Designing a minibinder for a Thermoproteota helix-turn-helix protein

The target is a helix-turn-helix type 11 domain-containing protein from Thermoproteota.

Target sequence: MLNEKDTHKVDIEERLERLEILLEKVLERISRLERILALNNDETARIASQLVVALALPAIEALEAARRVVAVTSSLEDPVSRSIVEVLADCEPLSISEITRRLRKLRGHASRTTVRKRLQILEKRGIVANIGTTARPLYTLTICIREDGEQNYE

Starting binder: MSRRERRERRRREVLDEFFSEVRSLGRRIRRKNREAARRRGEVAELFRDGDDDEEDLGRPVDELFEALEELADLILELLSVGEDTFEILRSLRR

Modelled complex:
Amino acid sequence: MLNEKDTHKVDIEERLERLEILLEKVLERISRLERILALNNDETARIASQLVVALALPAIEALEAARRVVAVTSSLEDPVSRSIVEVLADCEPLSISEITRRLRKLRGHASRTTVRKRLQILEKRGIVANIGTTARPLYTLTICIREDGEQNYE
Amino acid sequence: MSRRERRERRRREVLDEFFSEVRSLGRRIRRKNREAARRRGEVAELFRDGDDDEEDLGRPVDELFEALEELADLILELLSVGEDTFEILRSLRR
């Protein structure tokens, strides 16, 4: 039998591991190129290397945001919760009001009350965290905090 | 032709090749990045509708991963071009 029902499914954990290995290689190669740049006084080689880095960094950031969304939303069934993760994917901490505004752009409609309730659920599940105060909450994904402790490149 | 003139000609040839390769890779990276953004939006759109109980969510997610992996490979190729060009230019300074 060429394909079993289980082998047809996407193995998200395996694909995430492979993507994480690729990202680690990309970050290592950028670091190597930056070290070469620091040791070289050749103006032309310096400009060439800066061009390479300038093209790579926005694409790496897009890869990282997509990885975070897939990693976090793979266990979420609620569409509003998945959209909140999308809004937080770039690791910019946001207030409830800012999240609600961005959800309106993404989904066409959102209420602050619904967003607050969903954030409380996601916080209990360990998916988001309040890194602000009780009076002025700022939410980010827990995976963003973990990555920051592991030397977030940006 | 002098040694200095030959070296400068070779440096110019190396740089011409570099910019040609970077231009090509830069266009491919931007195209793949737009594809990845579309596929991410397609995955998000499936969750918005909620009416399709039998929809195969595995295929759109698999296609997104394929685009992300290809984007990563293009970035690695770009960095390789940069590293290789640097090594050649460094050897030509002597």

All structures and effects on binding described here are computer predictions, not measurements.

1. What happens when the binder takes A36V in its first helix and R90I in its second? Prediction: The pair is expected to help. Neither original residue holds a steady contact, whereas V36 grazes target A62 and A66, and I90 rests against target N40. Binder R40 also gains a salt bridge with target D90. Added nonpolar contact may contribute, but neither mutation can be credited alone. This design becomes the incumbent, the best so far, on which further mutations are made.

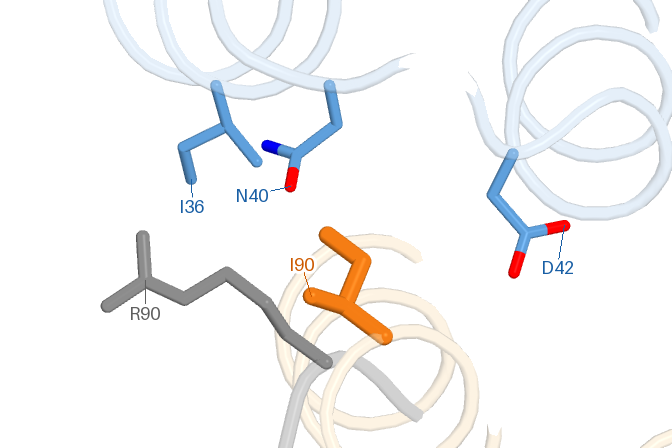
R90I near target I36, N40 and D42, with the old side chain gray, the new one orange and target residues blue. In every panel, a dashed line is a polar contact in that particular model; a bond that most other predictions lack is treated as absent in the text.

2. How does F47I, in the first helix, compare with the incumbent? Prediction: The two come out about level. The phenylalanine only brushes target E77, P79 and R82, while isoleucine sits against R82. In this pose the ring seems to offer little that a smaller hydrophobe cannot. F47 stays.

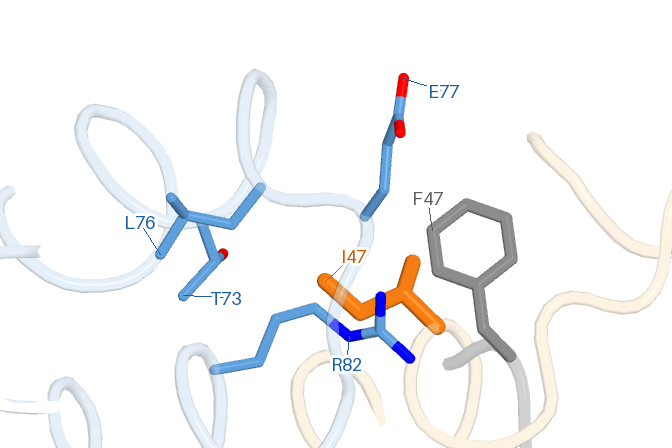
F47I with target T73, L76, E77 and R82.

3. What about L46M, one position earlier? Prediction: Binding is computed to be essentially unchanged. Leucine and methionine both just skim target R82, so the more flexible chain finds no new partner. The incumbent keeps L46.

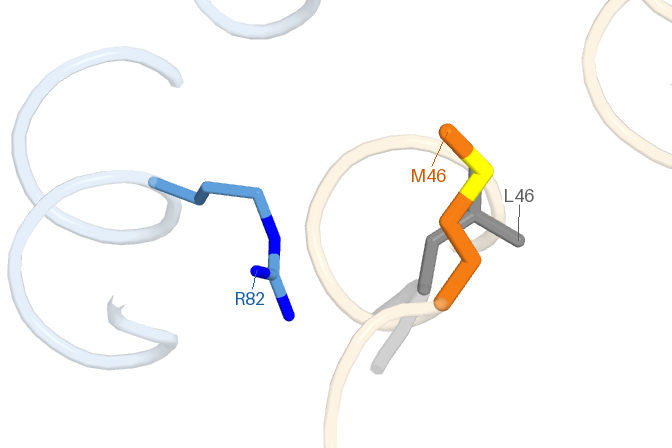
L46M beside target R82.

4. What does N33L do in the first helix? Prediction: It is expected neither to help nor to hurt. Leucine lies against target A59 just as asparagine does, so the extra hydrophobicity reaches no new residue. Elsewhere, binder S80 loses its hydrogen bond to target R29. The mutation is not kept.

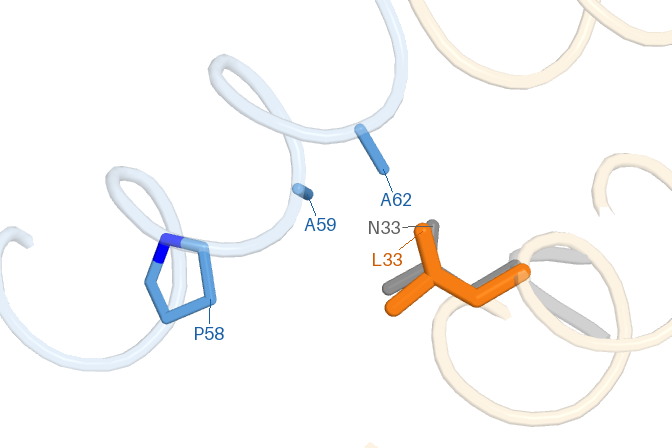
N33L with target P58, A59 and A62.

5. How does F65L fare in the second helix? Prediction: It comes out far ahead. Leucine retains the ring's contacts with target I12, R15 and L16, giving up V70. Meanwhile binder F47 settles against target V69 and T73, and binder R40 gains a hydrogen bond to the backbone of target E86. The smaller hydrophobe may let the binder seat better as a whole. This design is the new incumbent.

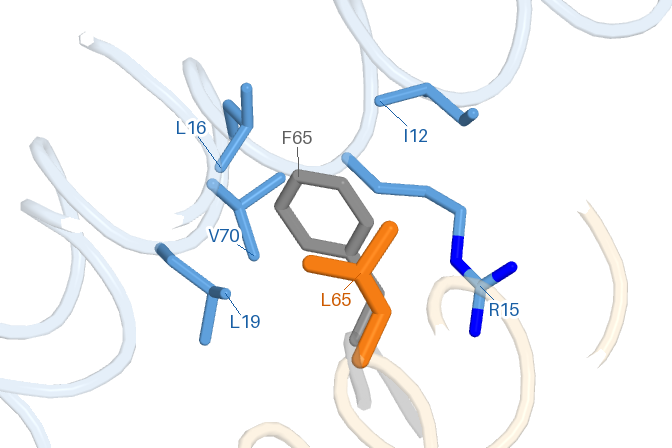
F65L among target I12, R15, L16, L19 and V70.

6. What is the effect of R48A in the first helix? Prediction: It is predicted to impair binding. The arginine lies against target R107, and alanine touches both R107 and L106. The contacts do not explain the setback, though the loss of a long, charged side chain might matter. R48 is retained.

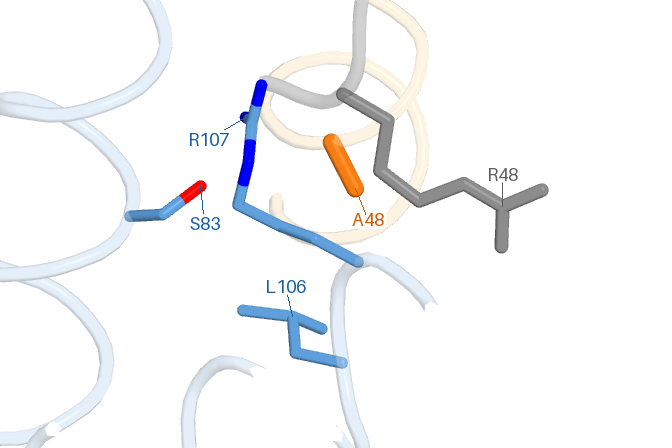
R48A near target S83, L106 and R107.

7. What follows from L64E in the second helix? Prediction: This design falls far behind. Leucine nestles against target A66, whereas glutamate makes only glancing contact with A66 and V70. Binder R40 also loses its backbone hydrogen bond to target E86 and its salt bridge with target D90. A carboxylate is probably costly on this nonpolar patch, which offers nothing to replace the water around the charge. L64 stays.

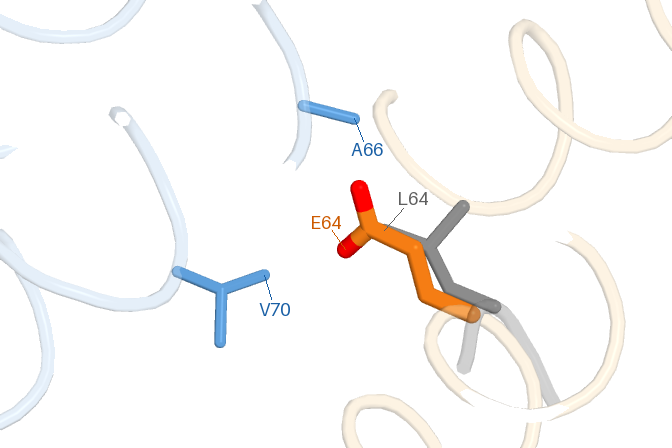
L64E facing target A66 and V70.

8. How does S80D, further along that helix, turn out? Prediction: No real change in binding is expected. Serine's hydrogen bond to target R29 becomes a salt bridge, while binder L76 slips off target V26. Either polar partner seems to suit the arginine, so the incumbent stands.

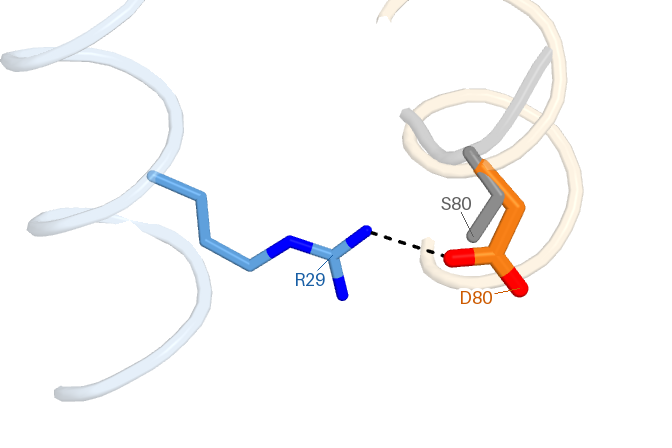
S80D beside target R29.

9. What if L15F and F47I are made together in the first helix? Prediction: The combination is computed to be unfavorable. Binder F15 extends leucine's contact with target T44 to target I47 and A48. Binder F47 now spans target V69, T73, R82, S83 and E86, with a backbone hydrogen bond to R107, but isoleucine reaches only T73, P79 and R82. F47I was neutral before F65L, when the ring was less engaged. It may cost more now, although L15F could equally be responsible. Neither is kept.

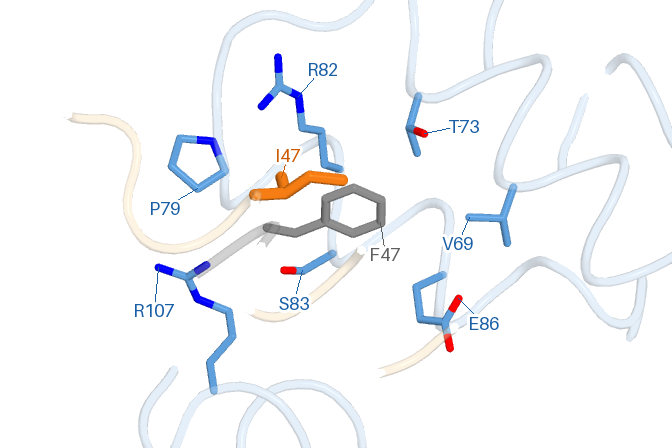
F47I with target V69, T73, P79, R82, S83, E86 and R107.

10. What does F47M do on its own? Prediction: It is expected to hurt badly. Of the ring's partners, methionine holds only target R82. Binder V61, L64 and L71 also lose contact with target V70, A66 and A59 respectively, although L64 picks up V70. A flexible chain apparently cannot replace the broad, rigid ring in this pose. F47 remains.

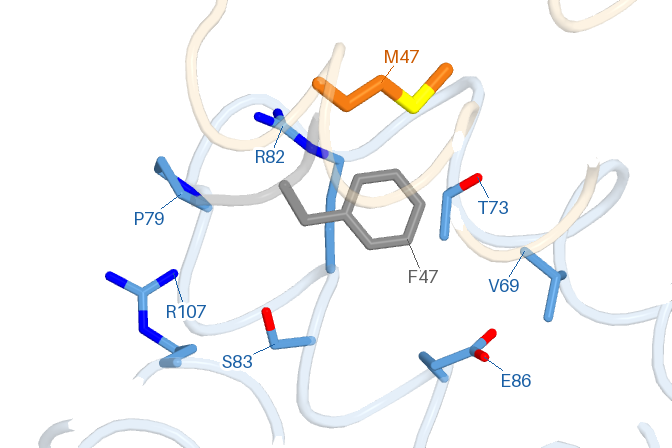
F47M with target V69, T73, P79, R82, S83, E86 and R107.

11. And F47M together with L89Y, late in the second helix? Prediction: The pair is predicted to impair binding severely. Tyrosine adds target D42 and T44 to leucine's contact with A45, but binder M47 is again left with only target R82. Since F47M alone already comes out far behind, the tyrosine evidently cannot compensate, and its own effect is unclear. Both are dropped.

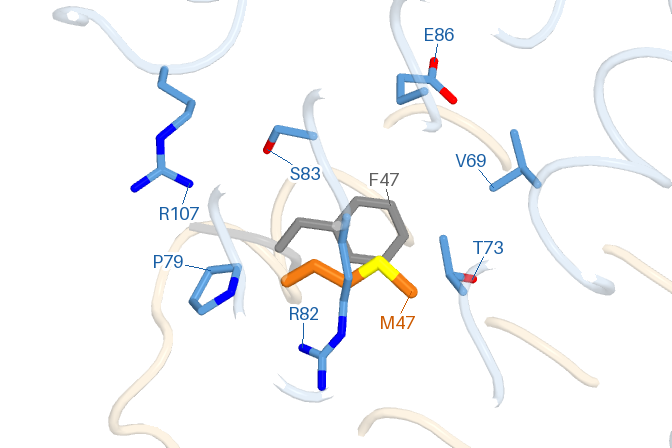
F47M, in the design carrying L89Y, with target V69, T73, P79, R82, S83, E86 and R107.

12. What comes of E55D, early in the second helix? Prediction: The design runs about even with the incumbent. Neither acid makes a lasting contact with the target, so shortening the side chain while preserving its charge probably changes little. E55 stays.

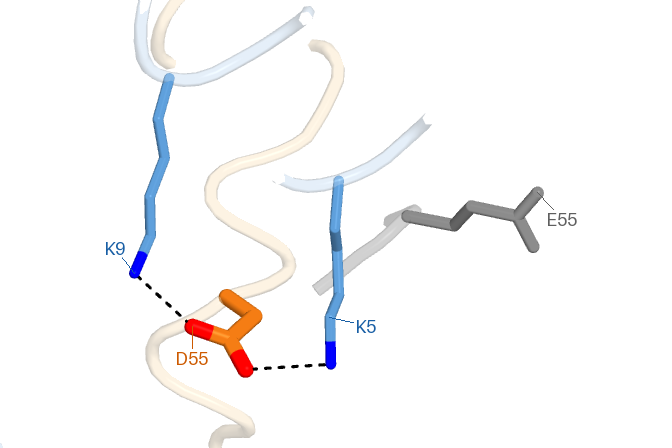
E55D near target K5 and K9, with the old binder laid onto the new pose.

13. How does the second helix respond to E66P? Prediction: The mutation is computed to be roughly neutral. Proline makes firmer contact with target R15 than glutamate does. Binder D62 loses its salt bridge with R15, but also escapes the like charge of target D11. These changes may cancel, and proline's usual strain on a helix shows no net cost. It is not adopted.

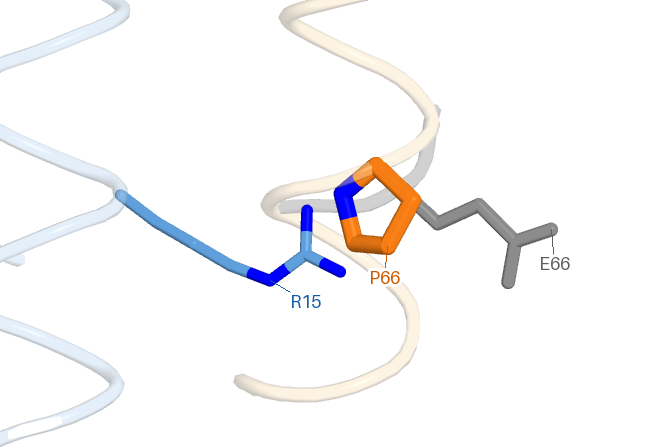
E66P beside target R15.

14. What does V36K do in the first helix? Prediction: It is computed to be strongly unfavorable. Valine lightly touches target A62 and A66, while lysine presses against A62 alone. Binder V61, L64 and E69 lose contact with target V70, A66 and L19 respectively. A long, charged side chain may crowd this alanine patch and disturb the packing nearby. V36 is retained.

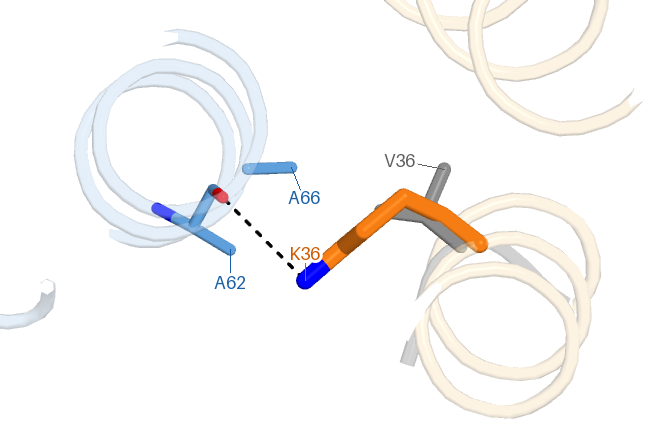
V36K facing target A62 and A66.

15. How does E69I, in the second helix, measure up? Prediction: Binding is expected to stay much the same. Glutamate's salt bridge with target R15 and its contact with L19 give way to isoleucine leaning on target R18 and L22. Binder E66 takes over the pairing with R15, which may cushion the loss. The incumbent is unchanged.

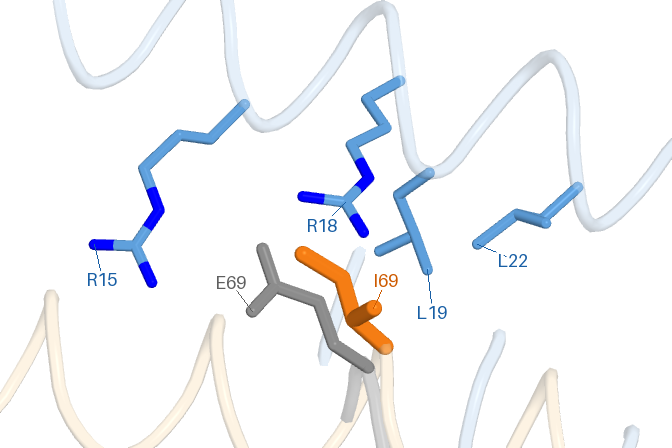
E69I among target R15, R18, L19 and L22.

16. What is the result of L79W in the same helix? Prediction: It comes out behind. Leucine fits against target V26, R29 and I30. Tryptophan keeps R29 and I30 and reaches target L33 and V52, but leaves V26, and binder S80 loses its hydrogen bond to R29. The indole may be too bulky here despite its wider reach. L79 stays.

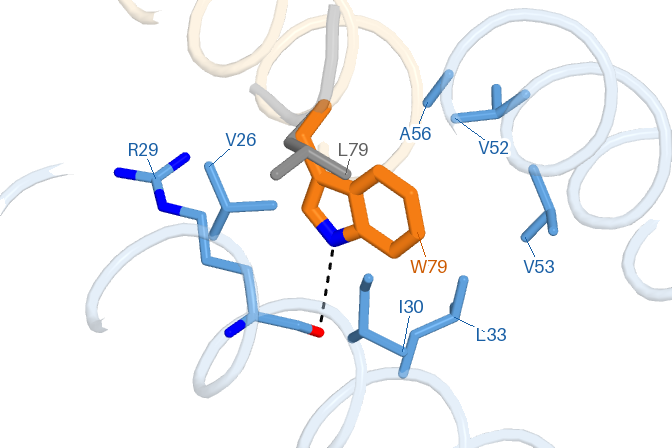
L79W among target V26, R29, I30, L33, V52, V53 and A56.

17. What about R93N, near the binder's C-terminus? Prediction: It makes little difference to computed binding. Arginine hydrogen-bonds to the backbone of target N41 and lies along D42, whereas asparagine merely grazes D42. These contacts at a target loop seem to contribute little. R93 remains.

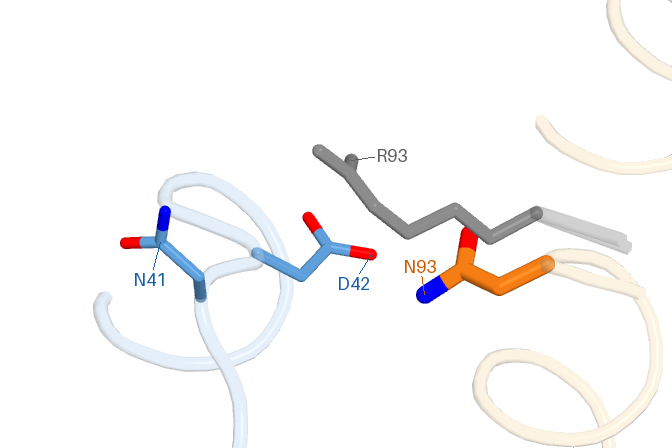
R93N beside target N41 and D42.

18. What does N33R do in the first helix? Prediction: It is predicted to improve binding. Asparagine only brushes target P58, A59 and A62 in the incumbent, while arginine lies firmly along P58 and A59. Binder D53 also gains a backbone hydrogen bond with target K5. Leucine, neutral in an earlier design, rested only on A59, so arginine's longer reach may be what counts. This design becomes the incumbent.

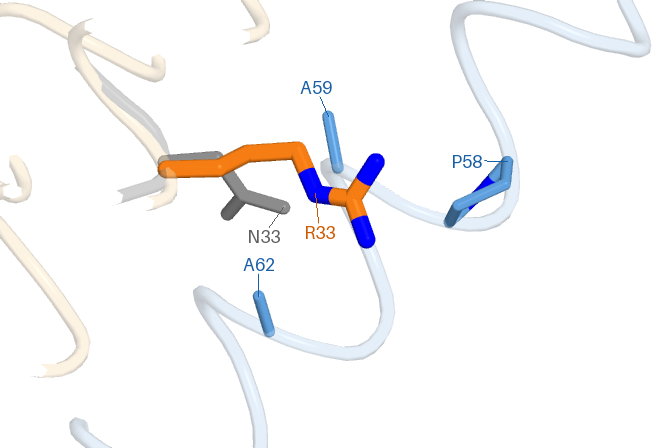
N33R with target P58, A59 and A62.

The best design overall carries N33R, A36V, F65L and R90I. It comes out far ahead of the start in the prediction, and its interface is modelled with confidence.

Final binder: MSRRERRERRRREVLDEFFSEVRSLGRRIRRKRREVARRRGEVAELFRDGDDDEEDLGRPVDELLEALEELADLILELLSVGEDTFEILISLRR

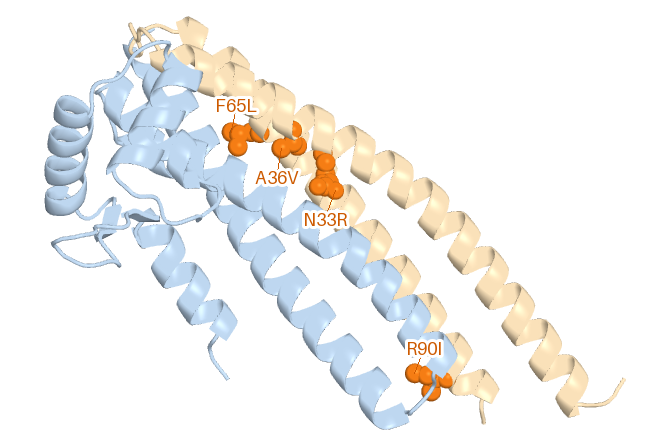
The whole final complex, with the target pale blue, the binder pale orange and side chains that differ from the start as orange spheres.

What does this target want from a binder? The predictions favor a long hydrophobic face on the binder's second helix. Leucine is preferred to phenylalanine at 65, against target I12, R15 and L16, and to tryptophan at 79, against target V26, R29 and I30. Binder L64, on target A66, is best left nonpolar. Binder L68, I75, L78 and F86 extend this face, though they were never varied.

On the first helix, the predictions favor an aromatic ring at 47 once L65 is present, arginine at 33 along target P58 and A59, and arginine at 48 beside target R107. Binder V36 and I90 are favored as a pair. Salt bridges flank the nonpolar contacts, including those from binder R40 to target E86 and D90, but the polar side chains at binder 69, 80 and 93 tolerate the replacements tried.

The changes to avoid are glutamate at 64 or lysine at 36, both facing the target's A62 and A66 patch, along with methionine at 47, alanine at 48, tryptophan at 79 and the pairing of L15F with F47I. Throughout, a good fit appears to matter more than simply touching more of the target.